# Fitting a helical minibinder to an HD domain protein

The binder covered a largely helical surface of an HD domain-containing protein from an unclassified Bradyrhizobium. Two target helices supplied most of that surface, with nonpolar side chains lying among charged and polar ones.

Target sequence: MLTVVDADFLVKQYLGDTPRANHSRFVAHIMRELAPTFSASADLWEVVGLCHDLDYFHTSNNWSQHGLVTVSWLGDNIPVEAQHAIAAHDHRTGVQADTALADVLKTADAVAVIDERLGRAAILDADRTDSYAALRRQLG

The starting binder had 63 residues in three helices: MKHSKKERKIALKLLKKEIKKLSKSSNPEEVEKIQEAIKKLIKKYGFDPKEIINVIKEFYKKL

Predicted structure:
């Protein structure tokens, strides 16, 4: 199973130092903060947030596969519940977001997009050493 | 600050209401409209990410 450290490494590899990486880290922080409300694993929910957009640039010409390609890359390194939530987070896949994890992921993603549109995600500087650790400290 | 503590508290309740709509919507056009409404509230009242996260937590705690 992927750890939070493994997931952030994948974010760096697939999304680089782009605003999309910072978006994924912000989603991850929201997911981690919400997990206790559902008596869920904070580490798992954070991993789901970090990973949900790994395929973003790969699927830019085929958005119906957005999320599905990420699931195919990760496979059994994440639980089936997490595979489902990532597949369901984009409505264009046709997968129904009918679990708490999937619902919260969609909500967190939509909220994080607002921060990106305000330019605040770019201000949460992703180009520094330990940029994810810095983002987590800033967000608390 | 341009806004009273009471005005800001009312805006947080409106923000929670919009987040509730967002969580229930699967229509892309409706989601975009809700996101724009939330954006305007954040911009007008200067809500930071911690405040936004706290509103989301409060919404889900009541479910």
């Amino acid at each position: 199973m992927l750890t939070v450290v493994d997931a952030d490494f994948l974010v760096k590899q697939y999304l680089g130092d782009t605003p999309r990486a910072n978006h994924s880290r912000f989603v991850a922080h929201i997911m981690r903060e919400l997990a206790p409300t559902f008596s869920a694993s904070a580490d798992l929910w954070e991993v789901v947030g970090l990973c949900h957009d790994l395929d973003y640039f790969h699927t830019s010409n085929n958005w119906s596969q957005h999320g599905l390609v990420t699931v195919s890359w990760l496979g059994d390194n994440i639980p089936v519940e997490a595979q489902h939530a990532i597949a369901a987070h984009d409505h264009r896949t046709g997968v129904q977001a009918d679990t708490a994890l999937a619902d919260v992921l969609k909500t967190a993603d939509a909220v994080a997009v607002i921060d990106e549109r305000l330019g605040r995600a770019a201000i949460l500087d992703a180009d520094r050493t330990d940029s994810y650790a810095a983002l987590r400290r800033q967000l608390g | 600050m341009k806004h009273s503590k009471k005005e800001r508290k009312i805006a947080l309740k409106l923000l929670k209401k919009e987040i509730k709509k967002l969580s229930k919507s699967s229509n892309p056009e409706e989601v975009e409209k809700i996101q724009e409404a939330i954006k305007k509230l954040i911009k007008k009242y200067g809500f930071d990410p911690k405040e936004i996260i706290n509103v989301i937590k409060e919404f889900y705690k009541k479910l």

All structures and binding outcomes described here came from computation, not measurement. Each variant was built on the running best and compared with it.

## Helix 3 and the loop before it

The first variant combined I42M and Y60I. Binder I42 had rested on target L118, while Y60 lay against target L34, F38 and V104 and hydrogen-bonded to D103 and T107. The pair was expected to weaken the complex greatly, and no reliable bound arrangement emerged. Isoleucine lacks tyrosine's ring and hydroxyl, a plausible cause, although I42M may have contributed.

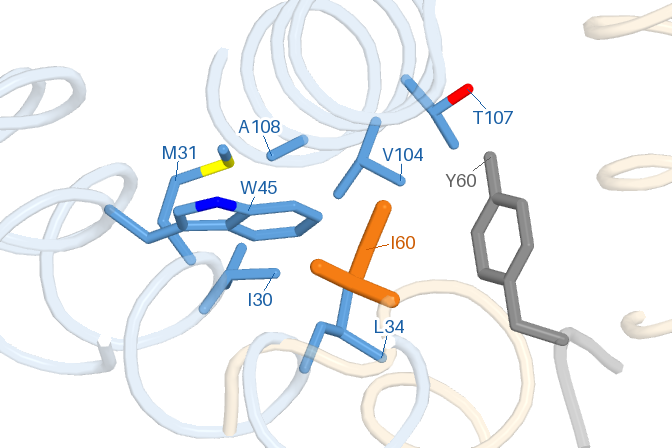
Y60I laid onto the earlier pose, with the old side chain gray, the new one orange and target residues, including L34, V104 and T107, blue. Here and below, any dashes link polar atoms that lie close in one sampled model; only those that persist from model to model count as bonds in the text.

D48S changed a loop residue that only grazed target R120. Engineered into the starting design, it tightened predicted binding and was carried forward. Serine grazed the same arginine, so the contacts did not explain the gain.

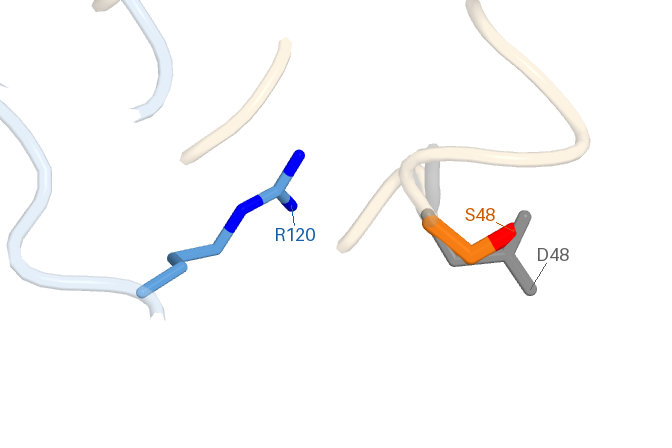
D48S beside target R120.

I52V shortened a helix 3 side chain in faint contact with target V111 and R120. The computed outcome was a gain, and this variant became the running best. Valine kept only the light touch on V111, leaving no clear reason for the benefit.

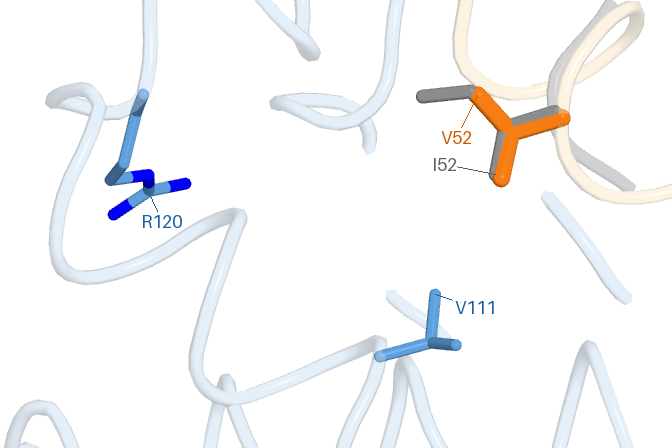
I52V with target V111 and R120.

P28D and P49G replaced prolines that had leaned on target H91 and F26, respectively. The pair was predicted to be a wash and was not kept. Binder D28 scarcely reached H91, while the G49 backbone hydrogen-bonded to target I123 and D125. The new bonds may have offset the lost packing.

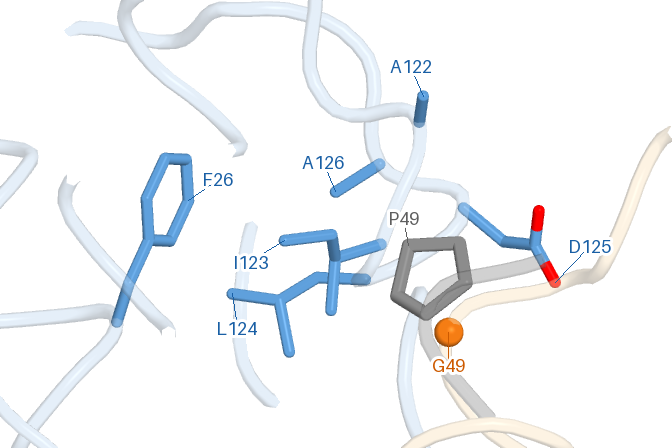
P49G with target F26, I123 and D125.

## Helices 1 and 2 around target A110

L22I altered a helix 1 leucine lying against target A110. With it, the modelled binder appeared to bind far less tightly. Isoleucine still met A110, but helix 2 contacts shifted toward target V113, and binder E32 lost its salt bridge to target R117. Branching close to the backbone may have changed how the helices sat.

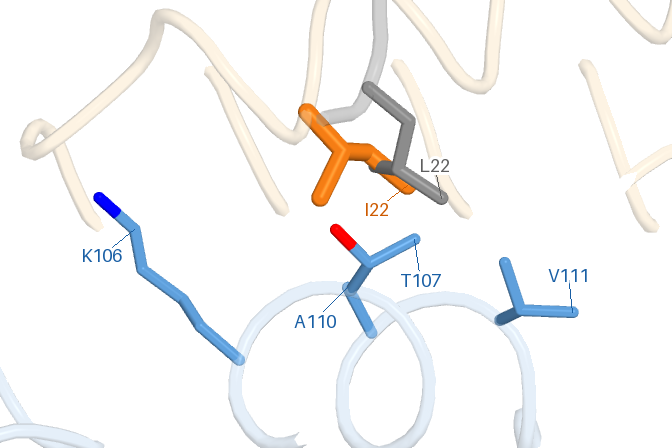
L22I with target K106, T107, A110 and V111.

S23T came with Q35N. Binder S23 had brushed target D103 and T107, and Q35 had hydrogen-bonded to the target A110 backbone while lying on I114. Together the mutations severely impaired predicted binding, leaving no dependable model of the complex. Asparagine may have been too short to bridge the gap, but the effects could not be separated.

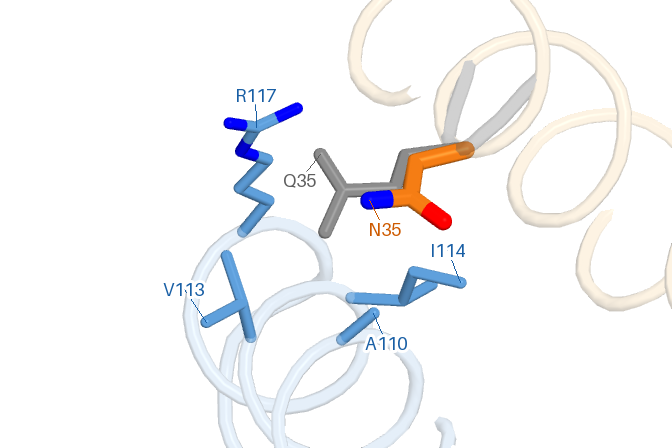
Q35N laid onto the earlier pose, near target A110, V113, I114 and R117.

Q35A, made alone, trimmed that same glutamine between target A110 and I114. It was expected to weaken the complex greatly. Alanine still touched I114 but lost the hydrogen bond, and a new one from binder S23 to target D103 did not compensate. Position 35 seemed to need reach.

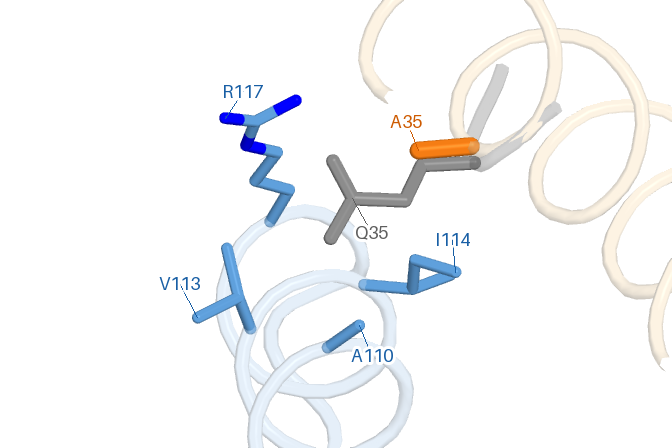
Q35A with target A110, V113, I114 and R117.

L14K replaced a helix 1 leucine with no lasting target contact. The mutation preserved predicted binding and was not adopted. Lysine also stayed clear of the target, which probably explained the indifference.

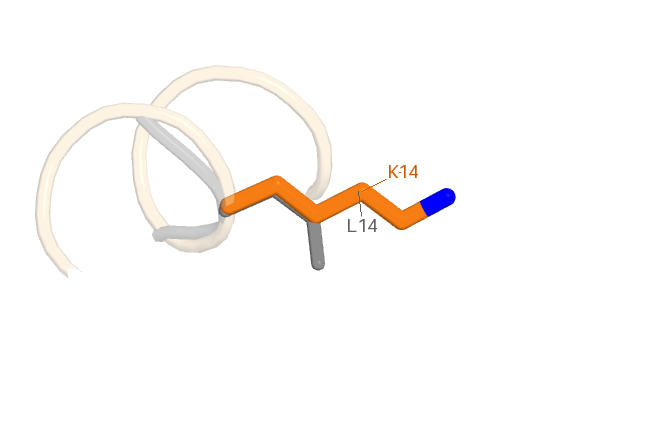
L14K, with no target residue near enough to draw.

## The surface from target F26 to L118

K39E and P49M changed a lysine lying across target I114 and L118 and the proline on target F26. The computed outcome was a gain, and both entered the running best. Binder E39 kept the lysine's partners, while M49 reached target D115 as well as F26. Elsewhere, binder K43 met target L118, and S23 and Y60 gained contacts with target D103. Methionine's longer reach may have helped, though neither mutation was tested alone here.

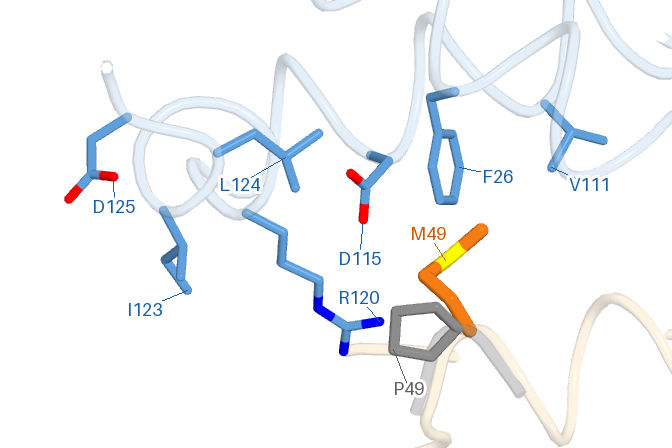
P49M with target F26, V111 and D115.

I42L and I53L replaced isoleucines resting on target L118 and on target I30 and E33, respectively. The pair was predicted to be a major setback. Both leucines kept those partners, and nearby binder residues even added contacts, so the contacts did not account for the loss. Side-chain shape may have mattered at one or both sites.

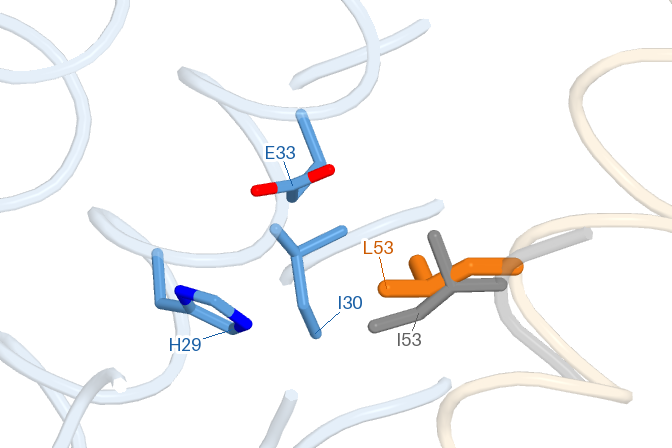
I53L with target H29, I30 and E33.

I34A, Q35M, F47L and I56M arrived together. Binder I34 had no lasting target contact, Q35 spanned target A110 and I114, the F47 backbone hydrogen-bonded to target R120, and I56 lay on target L34 and V111. With these mutations, the modelled binder appeared to bind more tightly, and all four were carried forward.

Binder M35 covered target A110, V113 and I114, and M56 met target I30, L34 and T107. Neither A34 nor L47 held a target contact. Binder S23 and S25 gained backbone-mediated hydrogen bonds to target K106, and L22 reached T107, while E39 left I114. Flexible methionines plausibly suited these greasy patches, and a long side chain at 35 could apparently do without the hydrogen bond. No single mutation could be credited.

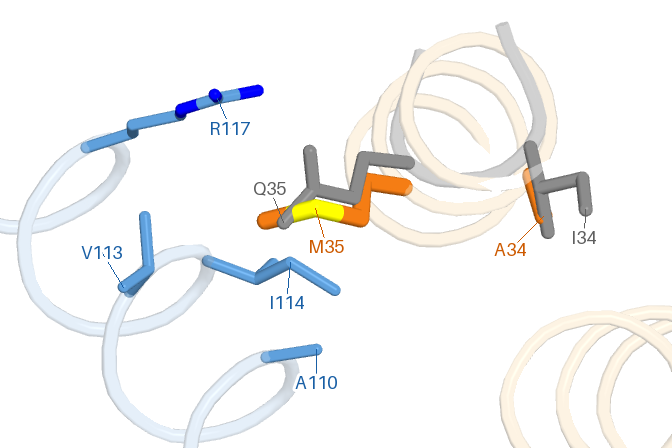
Q35M and I34A with target A110, V113, I114 and R117.

The next variant carried L22S, E32D, E39W and S48E. Binder L22 had covered target T107 and A110, E32 paired with R117, E39 rested on L118, and S48 skimmed L139 and G140. The set sharply impaired predicted binding. S22, D32 and E48 held no target contacts, W39 only brushed target I114 and L118, and the bonds to K106 disappeared. Losing leucine's packing may have loosened helix 1, among other possible causes.

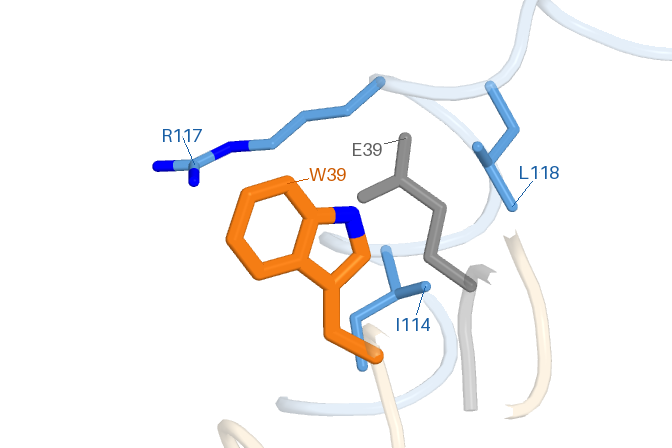
E39W with target I114, R117 and L118.

M35D, E39M, S48Y and M49Y were combined. Binder M35 had covered target A110, V113 and I114, E39 touched L118, S48 skimmed the target's C terminus, and M49 met F26 and D115. The combination was expected to weaken the complex greatly. D35 retained only I114, and both tyrosines merely grazed target R120. M39 spread over target I114, R117 and L118, but that probably could not replace the packing lost at 35 and 49.

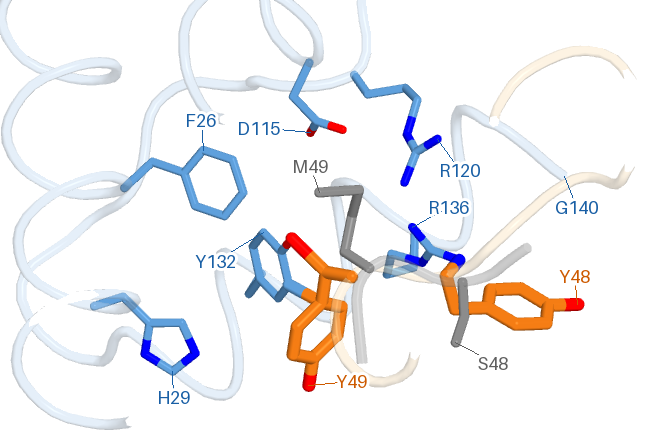
M49Y and S48Y with target F26, D115 and R120.

I38F, E39L, I53A and Y60N replaced residues lying, respectively, on target I114, on L118, on I30 and E33, and in the site around L34, F38 and V104. Engineered into the running best, they loosened predicted binding drastically, and no trustworthy placement was found. Shrinking positions 53 and 60 probably stripped away nonpolar contact, although the bulkier F38 could also have interfered.

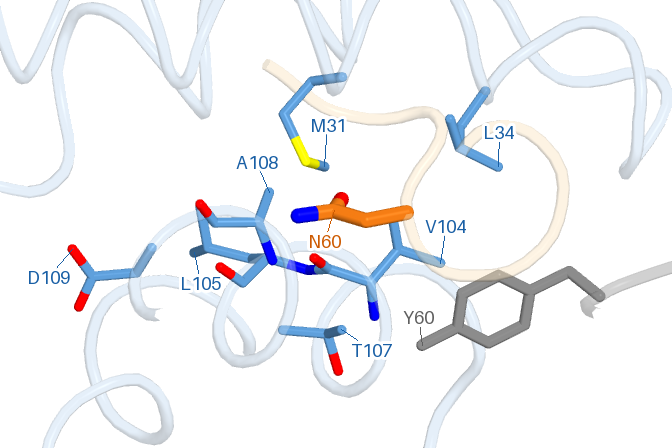
Y60N laid onto the earlier pose, near target L34, V104 and T107.

## Charged residues and their neighbors

E32S removed the glutamate that paired with target R117. The computed outcome was a wash, and glutamate stayed. Serine made no lasting contact, suggesting that the salt bridge contributed little, as is common where water competes for charges.

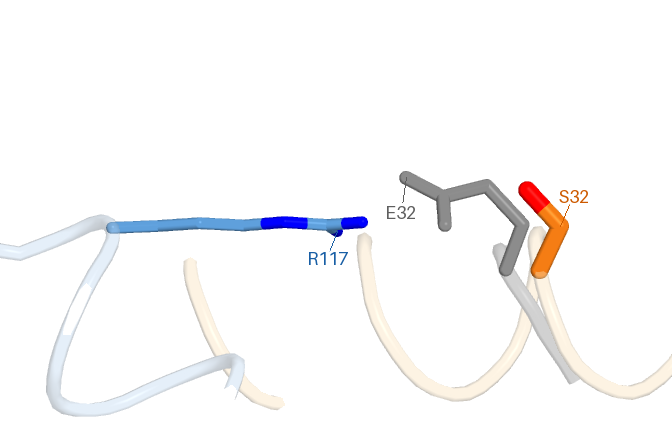
E32S beside target R117.

E39K restored the original lysine in place of the glutamate on target L118. It was predicted to make little difference and was not kept. Lysine touched target I114 and L118, and binder E36 paired with target R117. Either charge seemed acceptable, hinting that P49M had driven the earlier joint gain.

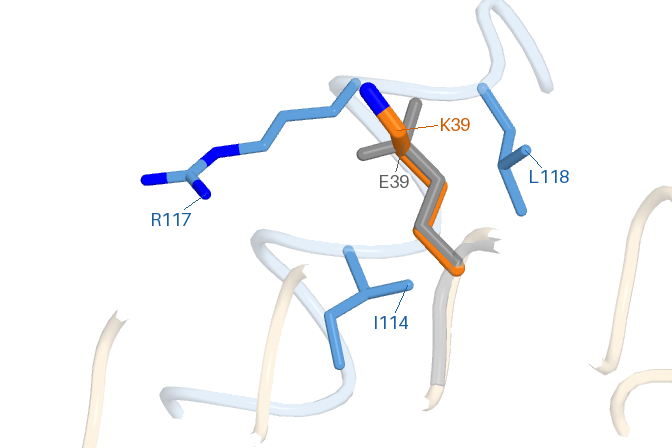
E39K with target I114, R117 and L118.

L22R, S25W, E36D and I53K came next. Binder L22 had lain on target T107 and A110, the S25 backbone bonded to K106, E36 brushed R117, and I53 rested on I30 and E33. With this set, the modelled binder appeared to bind far less tightly.

R22 and D36 formed salt bridges with target D103 and R117, respectively. W25 kept its backbone bond and reached target A110, while K53 bonded to target H29 and the L139 backbone but left I30. Binder S23 lost its hydrogen bonds, and Y60 slipped off target L34. The new polar contacts apparently could not repay these losses.

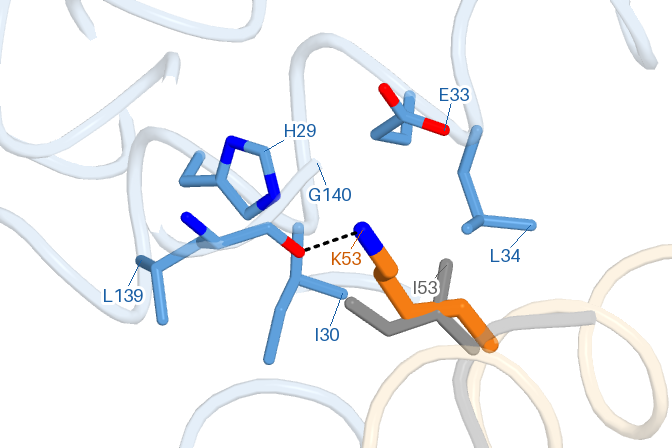
I53K with target H29, I30, E33 and L139.

K61E reversed a charge that only skimmed target T37. The mutation had no appreciable effect on predicted binding and was left out. Glutamate settled against T37, probably too peripheral a contact to matter.

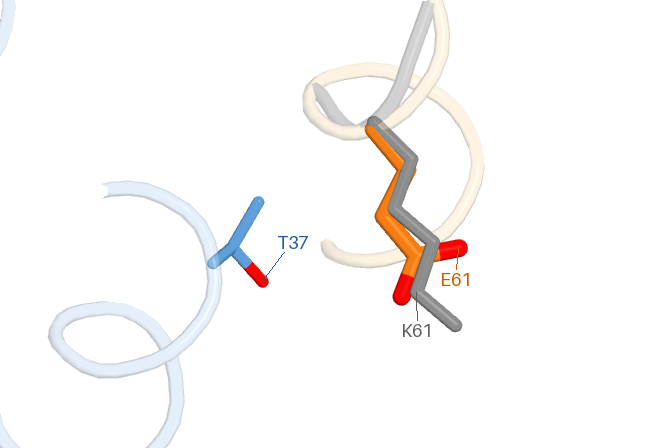
K61E beside target T37.

E32D and M35D shortened the partner of target R117 and replaced the methionine over target A110, V113 and I114. The pair was expected to weaken the complex. D32 lost contact, while D35 kept I114 and, along with binder E39, paired with R117. The bonds to target K106 vanished. Since E32S had been tolerated, placing a short, charged residue on the nonpolar patch was the likelier cause.

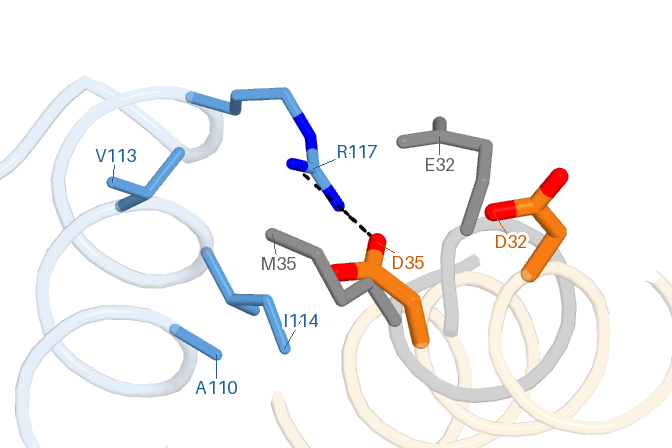
M35D and E32D with target A110, V113, I114 and R117.

## The whole interface

The overall best design carried I34A, Q35M, K39E, F47L, D48S, P49M, I52V and I56M. It was predicted to bind far better than the start, with a confidently modelled interface.

Final sequence: MKHSKKERKIALKLLKKEIKKLSKSSNPEEVEKAMEAIEKLIKKYGLSMKEVINVMKEFYKKL

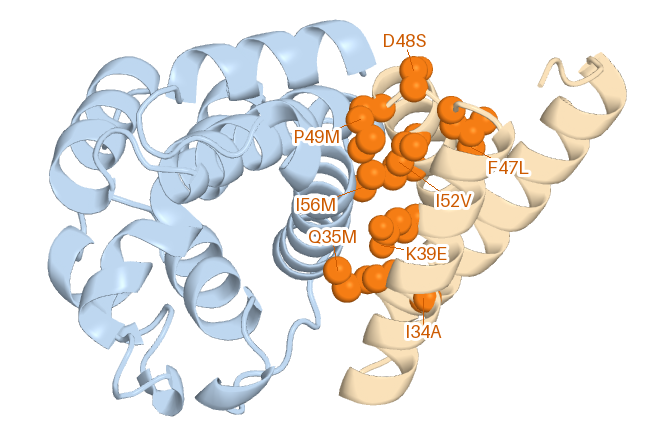
The final complex, with the target pale blue, the binder pale orange and side chains that differ from the start as orange spheres.

The predictions favored well-fitted nonpolar contact along both target helices. Binder position 22 preferred leucine against target T107 and A110, where even isoleucine fared badly. Position 35 favored a long, uncharged side chain, with methionine covering target A110, V113 and I114 in the best design.

Support for other positions came from combined mutations. It favored methionine at 49 by target F26 and at 56 by target I30 and L34, and retaining isoleucine at 38, 42 and 53. Tyrosine at 60 offered both a ring for target L34, F38 and V104 and a hydroxyl for D103 and T107. Serine at 48 and valine at 52 each helped the predictions without an evident contact explanation.

Charge was negotiable at binder positions 32, 39 and 61. The predictions argued against shortening position 35, replacing Y60 with a smaller residue, or giving up nonpolar packing to gain salt bridges.